Our target is bacterial urease, with this sequence: MLALRSSCEHCNVPLSPESGEAMICSFECTFCITCVTELLKEVCPNCGGGFEKRPVRPKELLIKYPASTTVVHKPVAIVAHHKTIKA

We start from this antibody Fv: VH: EVQLVQSGAEVKKPGASVKVSCKASGYTFTRFFLHWVRQAPGQGLEWIGGIKPYGGGAYYRRKFQGRVTMTADTSTSTVYMELSSLRSEDTAVYYCARLLPPYYPEENRGDYWGQGTLVTVSS VL: DVQVTQSPSSLSASVGDRVTITCRSSQSVSSISGYNRLSWYLHKPGKAPQLLIYDASKRASGVPDRFSGSGSGTDFTLTISSLQPEDFATYYCLQRYSGPLTFGQGTKVEIK

The two are predicted to dock like this:
């Protein structure tokens, strides 16, 4: 079950369950689309994999299956991240 | 409507610092980068750096690293660019801009630019 | 860093002429998703730069259809199909794939 993390791991901007701006990797590391496209070059800094748009959970189901309240804020060292990405 | 309004023209001596402001309105300030671009007389456009307000950080062109600091005040939706150790070649018009992002959530497909701030560095 | 180089540095043309400007980057500016992160700008003295083309070939809102862009990877072209008097300006390409963002040196278009 997707955790639906509450914020971008890099910039900490809120990413509510209904947000269209949340991106996840295959391990559910969560970043906003701005950070993914403008800073991360579409590569997850934690696993090296790609990103997909996080699906929206229907509002009714959020009552029984709420989003995660855990904040993950681990700003990425962007220069180091870029060096690990082969051009 | 999206607007970027910059502070007024500045005249500085070599060795001084300048701090230019850019007040944003009409959009969610924390979700977009603001970039700084300058043009010196007779020269082309030059990107200085950009900042993602809130927690996204500031990123600078290498030639400005160590002389430029970009900050944001989310309570006033204002970005600041401070350039220190000014030289005559820093004389330019300085622009802030919200460049069209790769994923554009708004119907209008365009940039938004401030009106520009002339900084003159002379002895 | 990604360098971008424009040619020509300047040109003179008459109203109604077809104008072509090229931009070449030192490495590919294509994203993993296949978008070419190359934009074209028009700049007149005393005014802010104006976005014409984004993602190599897409026109920004309000830009006349006489402006078109093409290319992929490292080689890009801006075409003005029929030059108008208001098109007298300096044109810049901008790569947005990789920070630092880099502009080309500019192409000054003078109307005879």
């Amino acid at each position: 079950m997707l955790a639906l993390r509450s914020s971008c791991e890099h910039c900490n901007v809120p990413l509510s369950p209904e947000s269209g701006e949340a991106m996840i990797c295959s391990f559910e590391c969560t970043f906003c689309i701005t950070c993914v496209t403008e800073l991360l070059k579409e590569v997850c800094p934690n696993c090296g994999g790609g990103f997909e748009k996080r699906p929206v959970r229907p509002k009714e189901l959020l009552i029984k299956y709420p989003a995660s309240t855990t904040v993950v804020h681990k700003p990425v060292a962007i220069v180091a991240h870029h060096k690990t990405i082969k051009a | 409507e999206v607007q970027l309004v910059q502070s007024g023209a500045e005249v500085k001596k070599p060795g001084a610092s300048v701090k230019v402001s850019c007040k944003a309105s009409g959009y969610t300030f924390t979700r977009f980068f603001l970039h700084w671009v300058r043009q010196a007389p007779g020269q082309g456009l030059e990107w200085i750096g950009g900042i993602k307000p809130y927690g996204g950080g500031a990123y600078y062109r290498r030639k400005f690293q160590g002389r430029v600091t970009m900050t944001a005040d989310t309570s006033t939706s204002t970005v600041y660019m401070e350039l220190s150790s000014l030289r005559s070649e820093d004389t330019a018009v300085y622009y802030c801009a919200r460049l069209l992002p790769p994923y554009y959530p708004e119907e209008n497909r365009g940039d938004y630019w401030g009106q520009g701030t002339l900084v003159t560095v002379s002895s | 860093d990604v360098q971008v180089t424009q040619s020509p540095s300047s040109l003179s043309a008459s109203v109604g002429d077809r104008v072509t400007i090229t931009c070449r980057s030192s490495q590919s500016v294509s994203s993993i998703s296949g978008y070419n992160r190359l934009s074209w700008y028009l700049h007149k003295p005393g005014k802010a730069p104006q976005l014409l083309i984004y993602d190599a070939s897409k026109r920004a809102s309000g830009v006349p259809d006489r402006f078109s862009g093409s290319g992929s990877g490292t080689d890009f072209t801006l075409t003005i199909s029929s030059l108008q008097p208001e098109d007298f300006a300096t044109y810049y390409c901008l790569q947005r794939y990789s920070g630092p963002l880099t502009f080309g040196q500019g192409t000054k278009v003078e109307i005879k």

Every structure here is modeled, and every verdict on binding is a prediction drawn from those models, not a measurement.

The first variant combines H:Y54→K, H:Y59→W and L:I32→Y, where H: and L: mark the antibody's sequentially numbered heavy and light chains, and target residues have no prefix. H:Y54 rests against N12 and V13, H:Y59 hydrogen-bonds to H10 and leans on L39 and I78, and L:I32 meets E42. This variant is predicted to bind far less strongly. It has no reliable pose, so we cannot single out a culprit.

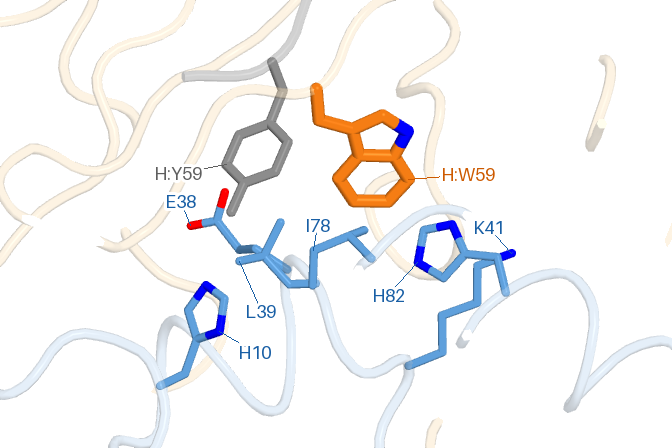
Here is H:Y59→W, with the old side chain gray, the new one orange, and target residues including H10, L39 and I78 blue. Only one of the repeated predictions is pictured each time, with dashes for its possible hydrogen bonds; the text follows the consensus of the predictions, so the two can differ.

Next is H:R31→D. This CDR-H1 arginine forms a salt bridge with E21 and hydrogen-bonds to the backbone of P14, while its own backbone bonds to T34. The modeled interface is plausibly far less stable. No dependable pose emerges, but aspartate presumably puts negative charge near E21 and lacks arginine's reach.

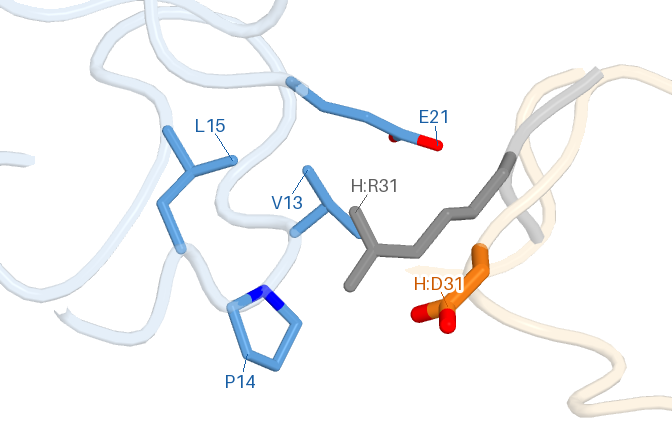
H:R31→D is shown with V13, P14 and E21.

Now take L:R96→D, at a CDR-L3 arginine that pairs with E38 on a target helix. The predicted effect is weaker binding. The aspartate only grazes K41, and although L:R37 and L:Y97 gain hydrogen bonds, L:S98 loses its bond to K41. In this setting, the lost salt bridge seems to go uncompensated.

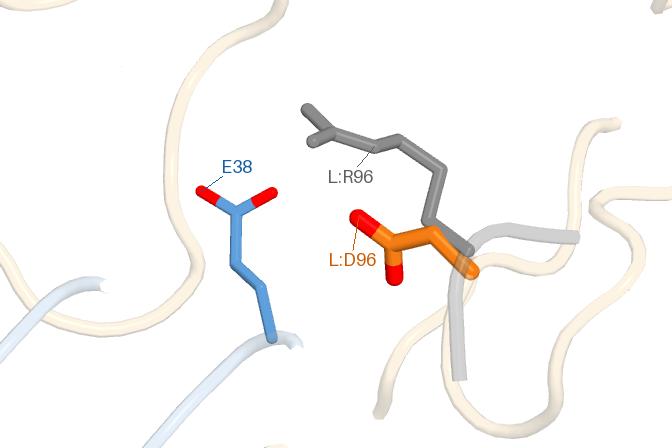
L:R96→D appears beside E38.

We move to H:R31→E, H:G56→S and L:Y97→R. The arginine pairs with E21, the glycine's backbone bonds to H10, and the tyrosine lies against K41. This variant is predicted to lose a great deal of affinity. Its placement is uncertain, though an acid near E21 may again contribute.

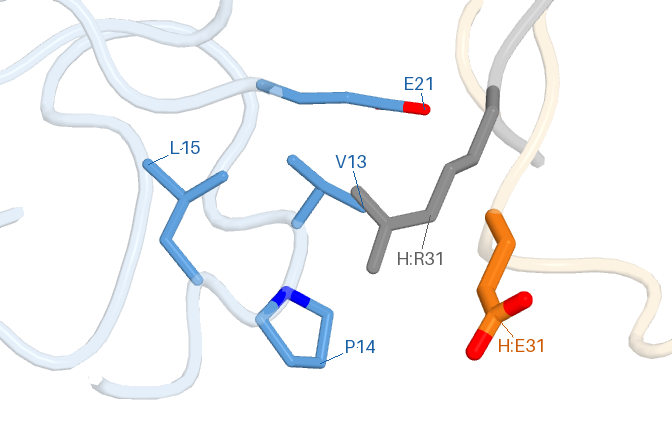
H:R31→E is drawn with V13, P14 and E21.

With L:S31→K, we change a CDR-L1 serine that just brushes E42. Against the current lead, still the starting design, it is expected to lose on binding. The lysine reaches A87, and among other shifts, L:S33 loses its backbone bond to E42 and L:Y97 comes off K41. Disturbing the hold on that target loop may cost more than the new contacts return.

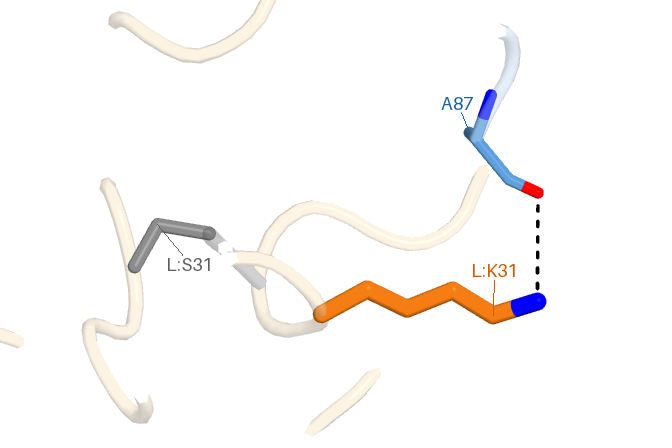
L:S31→K is shown near A87, with the old binder laid onto the new pose.

Consider H:K52→Y, in CDR-H2, where the lysine lies against helix residues T34 and C35. The variant is predicted to bind much less strongly. We have no trustworthy pose, but a rigid aromatic ring may be too bulky here.

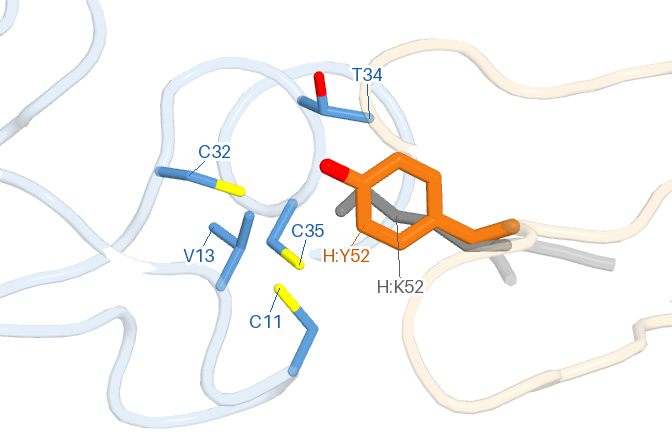
H:K52→Y appears with C11, T34 and C35.

The next variant carries H:G55→A, H:P102→S and L:S31→G. The glycine skims H10 and C11, the CDR-H3 proline presses on T37 and E38, and the serine brushes E42. The computed interface is plausibly less stable. With the pose unsettled, contacts cannot tell us why.

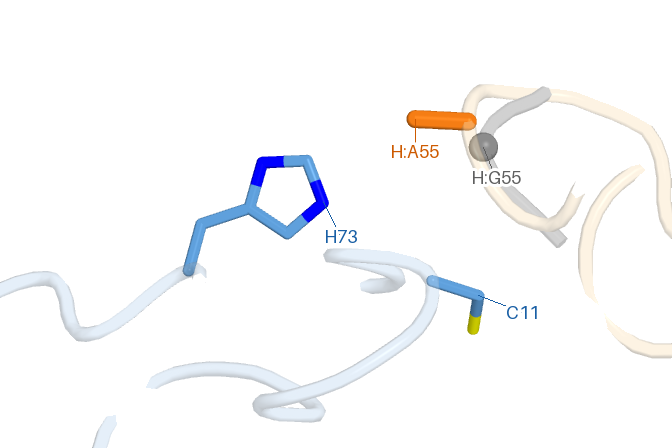
H:G55→A is shown with C11 and H73.

Now come H:H35→R, H:G56→L and H:Y103→S. The histidine hardly reaches E38, the glycine's backbone bonds to H10, and the tyrosine covers I33 and T37. The expected effect is much weaker binding. Crowding and lost aromatic packing are both possible, but there is no firm pose to check.

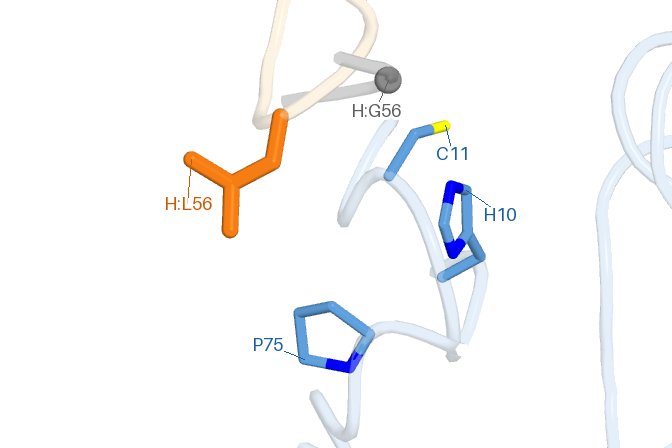
H:G56→L is shown near H10, C11 and P75, with the variant laid onto the earlier design's pose.

H:K52→L again replaces the lysine lying against T34 and C35. This variant is predicted to gain affinity, and it becomes the current lead. Leucine keeps the contact with T34, and H:Y103 gains a hydrogen bond to that threonine. Taken with the tyrosine result, this suggests a site that suits a moderate aliphatic side chain and needs no charge.

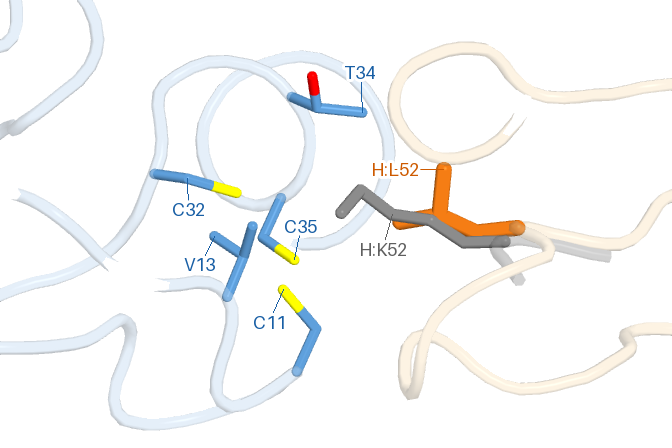
H:K52→L appears with C11, T34 and C35.

On that background we have H:A58→T, H:P101→S and L:S98→I. The alanine has no lasting target contact, the proline grazes E38, and the serine hydrogen-bonds to K41. Against the current lead, the combination is predicted to lose on binding by a wide margin. Its pose is too uncertain to separate the effects.

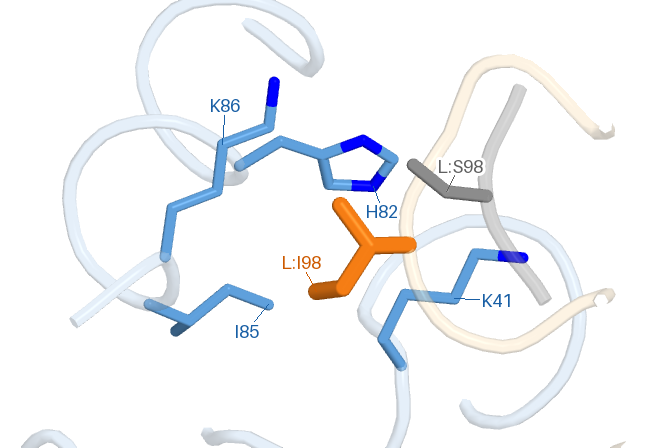
L:S98→I is drawn with K41, H82, I85 and K86.

Next we take H:R31→I, H:G56→S and L:R37→H. In the current lead, H:R31 lies against V13 and bonds through its backbone to T34, H:G56 bonds to H10, and L:R37 skims E42. The variant is expected to bind far less strongly. It finds no convincing pose, so the cause stays open.

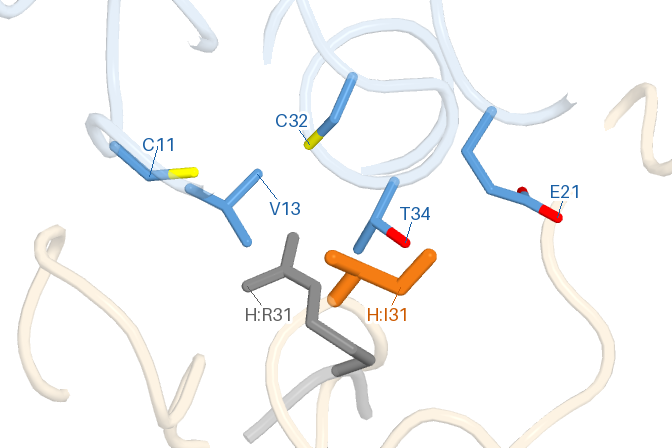
H:R31→I is shown with V13, E21 and T34.

What about H:P101→S alone, at the CDR-H3 proline that grazes E38? The modeled interface is plausibly much less stable. The serine finds no steady partner, H:P102 leaves T37 and E38, H:Y103 switches its hydrogen bond from T34 to E42, and H:Y104 settles against E21 and I33. Removing proline's constraint seems to rearrange the loop, unprofitably in these surroundings.

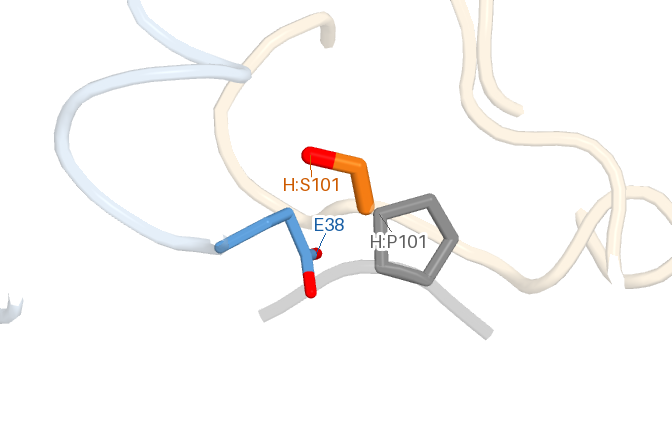
H:P101→S appears beside E38.

Another variant joins H:R31→V, H:Y59→T and L:I32→H. The arginine contacts V13 and T34, the tyrosine engages H10, L39 and I78, and the isoleucine lightly touches K41, E42 and V43. The predicted effect is far weaker binding. The pose is unreliable, though the shorter heavy-chain side chains may fall short of their partners.

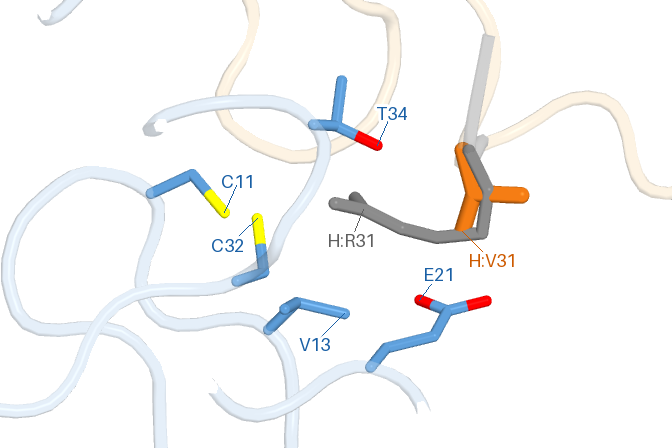
H:R31→V is shown near V13, E21 and T34, with the variant laid onto the earlier design's pose.

Now take H:F33→I, in CDR-H1, where the ring spans T34, E38 and L39. This variant is expected to lose considerable affinity. Isoleucine keeps E38 and L39 but misses T34, so it apparently covers less of the helix, with nothing gained in return.

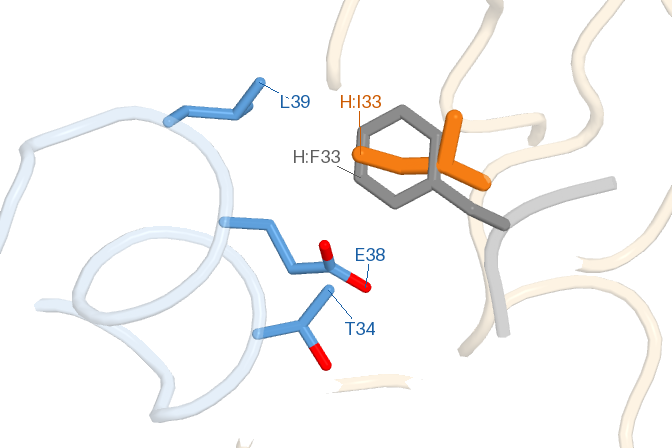
H:F33→I is drawn with T34, E38 and L39.

We then have H:F33→I together with H:G57→S and L:S98→I. The phenylalanine covers that same helix, the glycine has no steady contact, and the light-chain serine bonds to K41. Against the current lead, this variant is predicted to win on binding, and all three substitutions are carried forward.

H:I33 again touches E38 and L39. H:S57 now rests against H10 and hydrogen-bonds to it, while H:G56 and H:Y59 lose their bonds there. L:I98 reaches I85 and K86. Elsewhere, H:Y54 gains C11, L:I32 gains V43 and the backbone of L:R96 bonds to K41, though H:L52 leaves T34. Since H:F33→I alone is unfavorable, one or both companions presumably compensate, perhaps through the serine's polar contact or the added nonpolar packing at I85.

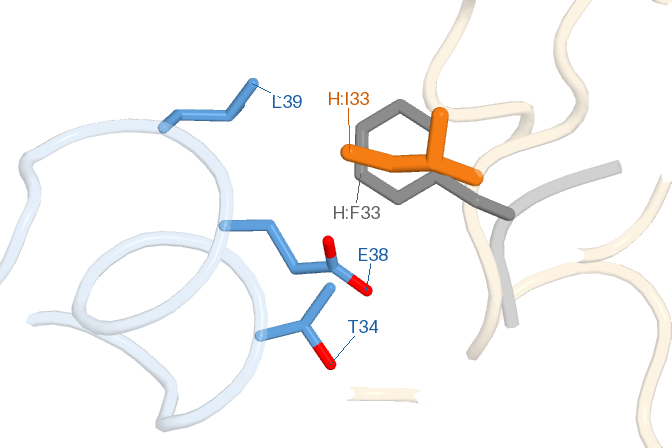
This variant's H:F33→I is shown with T34, E38 and L39.

To this we add H:L34→M, H:P101→S and L:R96→D. The leucine makes no steady target contact, the proline grazes E38, and the arginine pairs with E38 while its backbone bonds to K41. The variant is predicted to bind more strongly, and it becomes the current lead.

H:M34 still has no steady partner, L:D96 keeps the backbone bond, and H:S101 now hydrogen-bonds to E38. H:Y104 settles against E38 and H:Y103 trades I33 for E42, while H:P102 lets go of the helix. H:P101→S and L:R96→D each fare worse alone on earlier leads, so removing the arginine may free E38 for the rearranged CDR-H3. The methionine or the inherited substitutions could matter too.

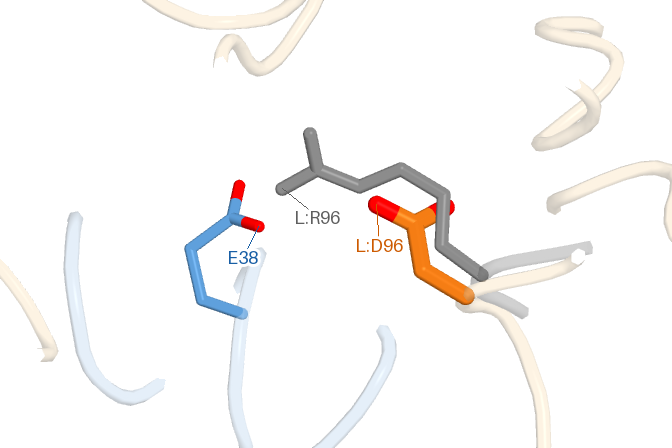
This variant's L:R96→D appears beside E38.

That design is the overall best, predicted to bind far better than the start. It carries H:F33→I, H:L34→M, H:K52→L, H:G57→S, H:P101→S, L:R96→D and L:S98→I, and its sequence is: VH: EVQLVQSGAEVKKPGASVKVSCKASGYTFTRFIMHWVRQAPGQGLEWIGGILPYGGSAYYRRKFQGRVTMTADTSTSTVYMELSSLRSEDTAVYYCARLLSPYYPEENRGDYWGQGTLVTVSS VL: DVQVTQSPSSLSASVGDRVTITCRSSQSVSSISGYNRLSWYLHKPGKAPQLLIYDASKRASGVPDRFSGSGSGTDFTLTISSLQPEDFATYYCLQDYIGPLTFGQGTKVEIK

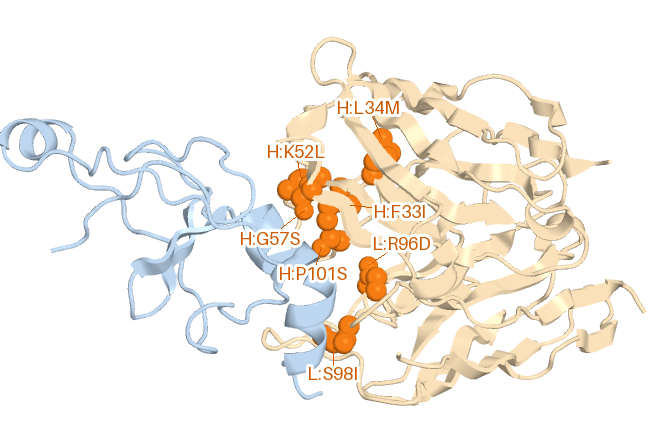
The whole final complex shows the target in pale blue and the binder in pale orange, with side chains that differ from the start as orange spheres.

So what does this target want? In the final, confidently modeled interface, the helix around E38 is central. The predictions favor nonpolar cover from H:I33, H:Y59, H:Y103 and H:Y104, with polar partners for E38 itself: a hydroxyl from H:S101 and a positive charge, now supplied by L:R37.

Along the loop from H10 to P14, they favor an aliphatic H:L52, an aromatic H:Y54 and a small, polar H:S57, with H:R31 nearby to pair with E21. At K41 and E42, they favor hydrogen bonds from L:I32, L:S33, L:D96 and L:Y97, largely through the backbone, with nonpolar L:I98 extending to I85.

They argue against an acid in place of H:R31, an aromatic ring in place of H:L52, and a lysine in place of L:S31. Every variant replacing H:G56 also fares poorly, though none isolates it. Above all, the predictions disfavor giving up contacts around E38 without replacing them, which is why a substitution that loses alone can still belong in a favored combination.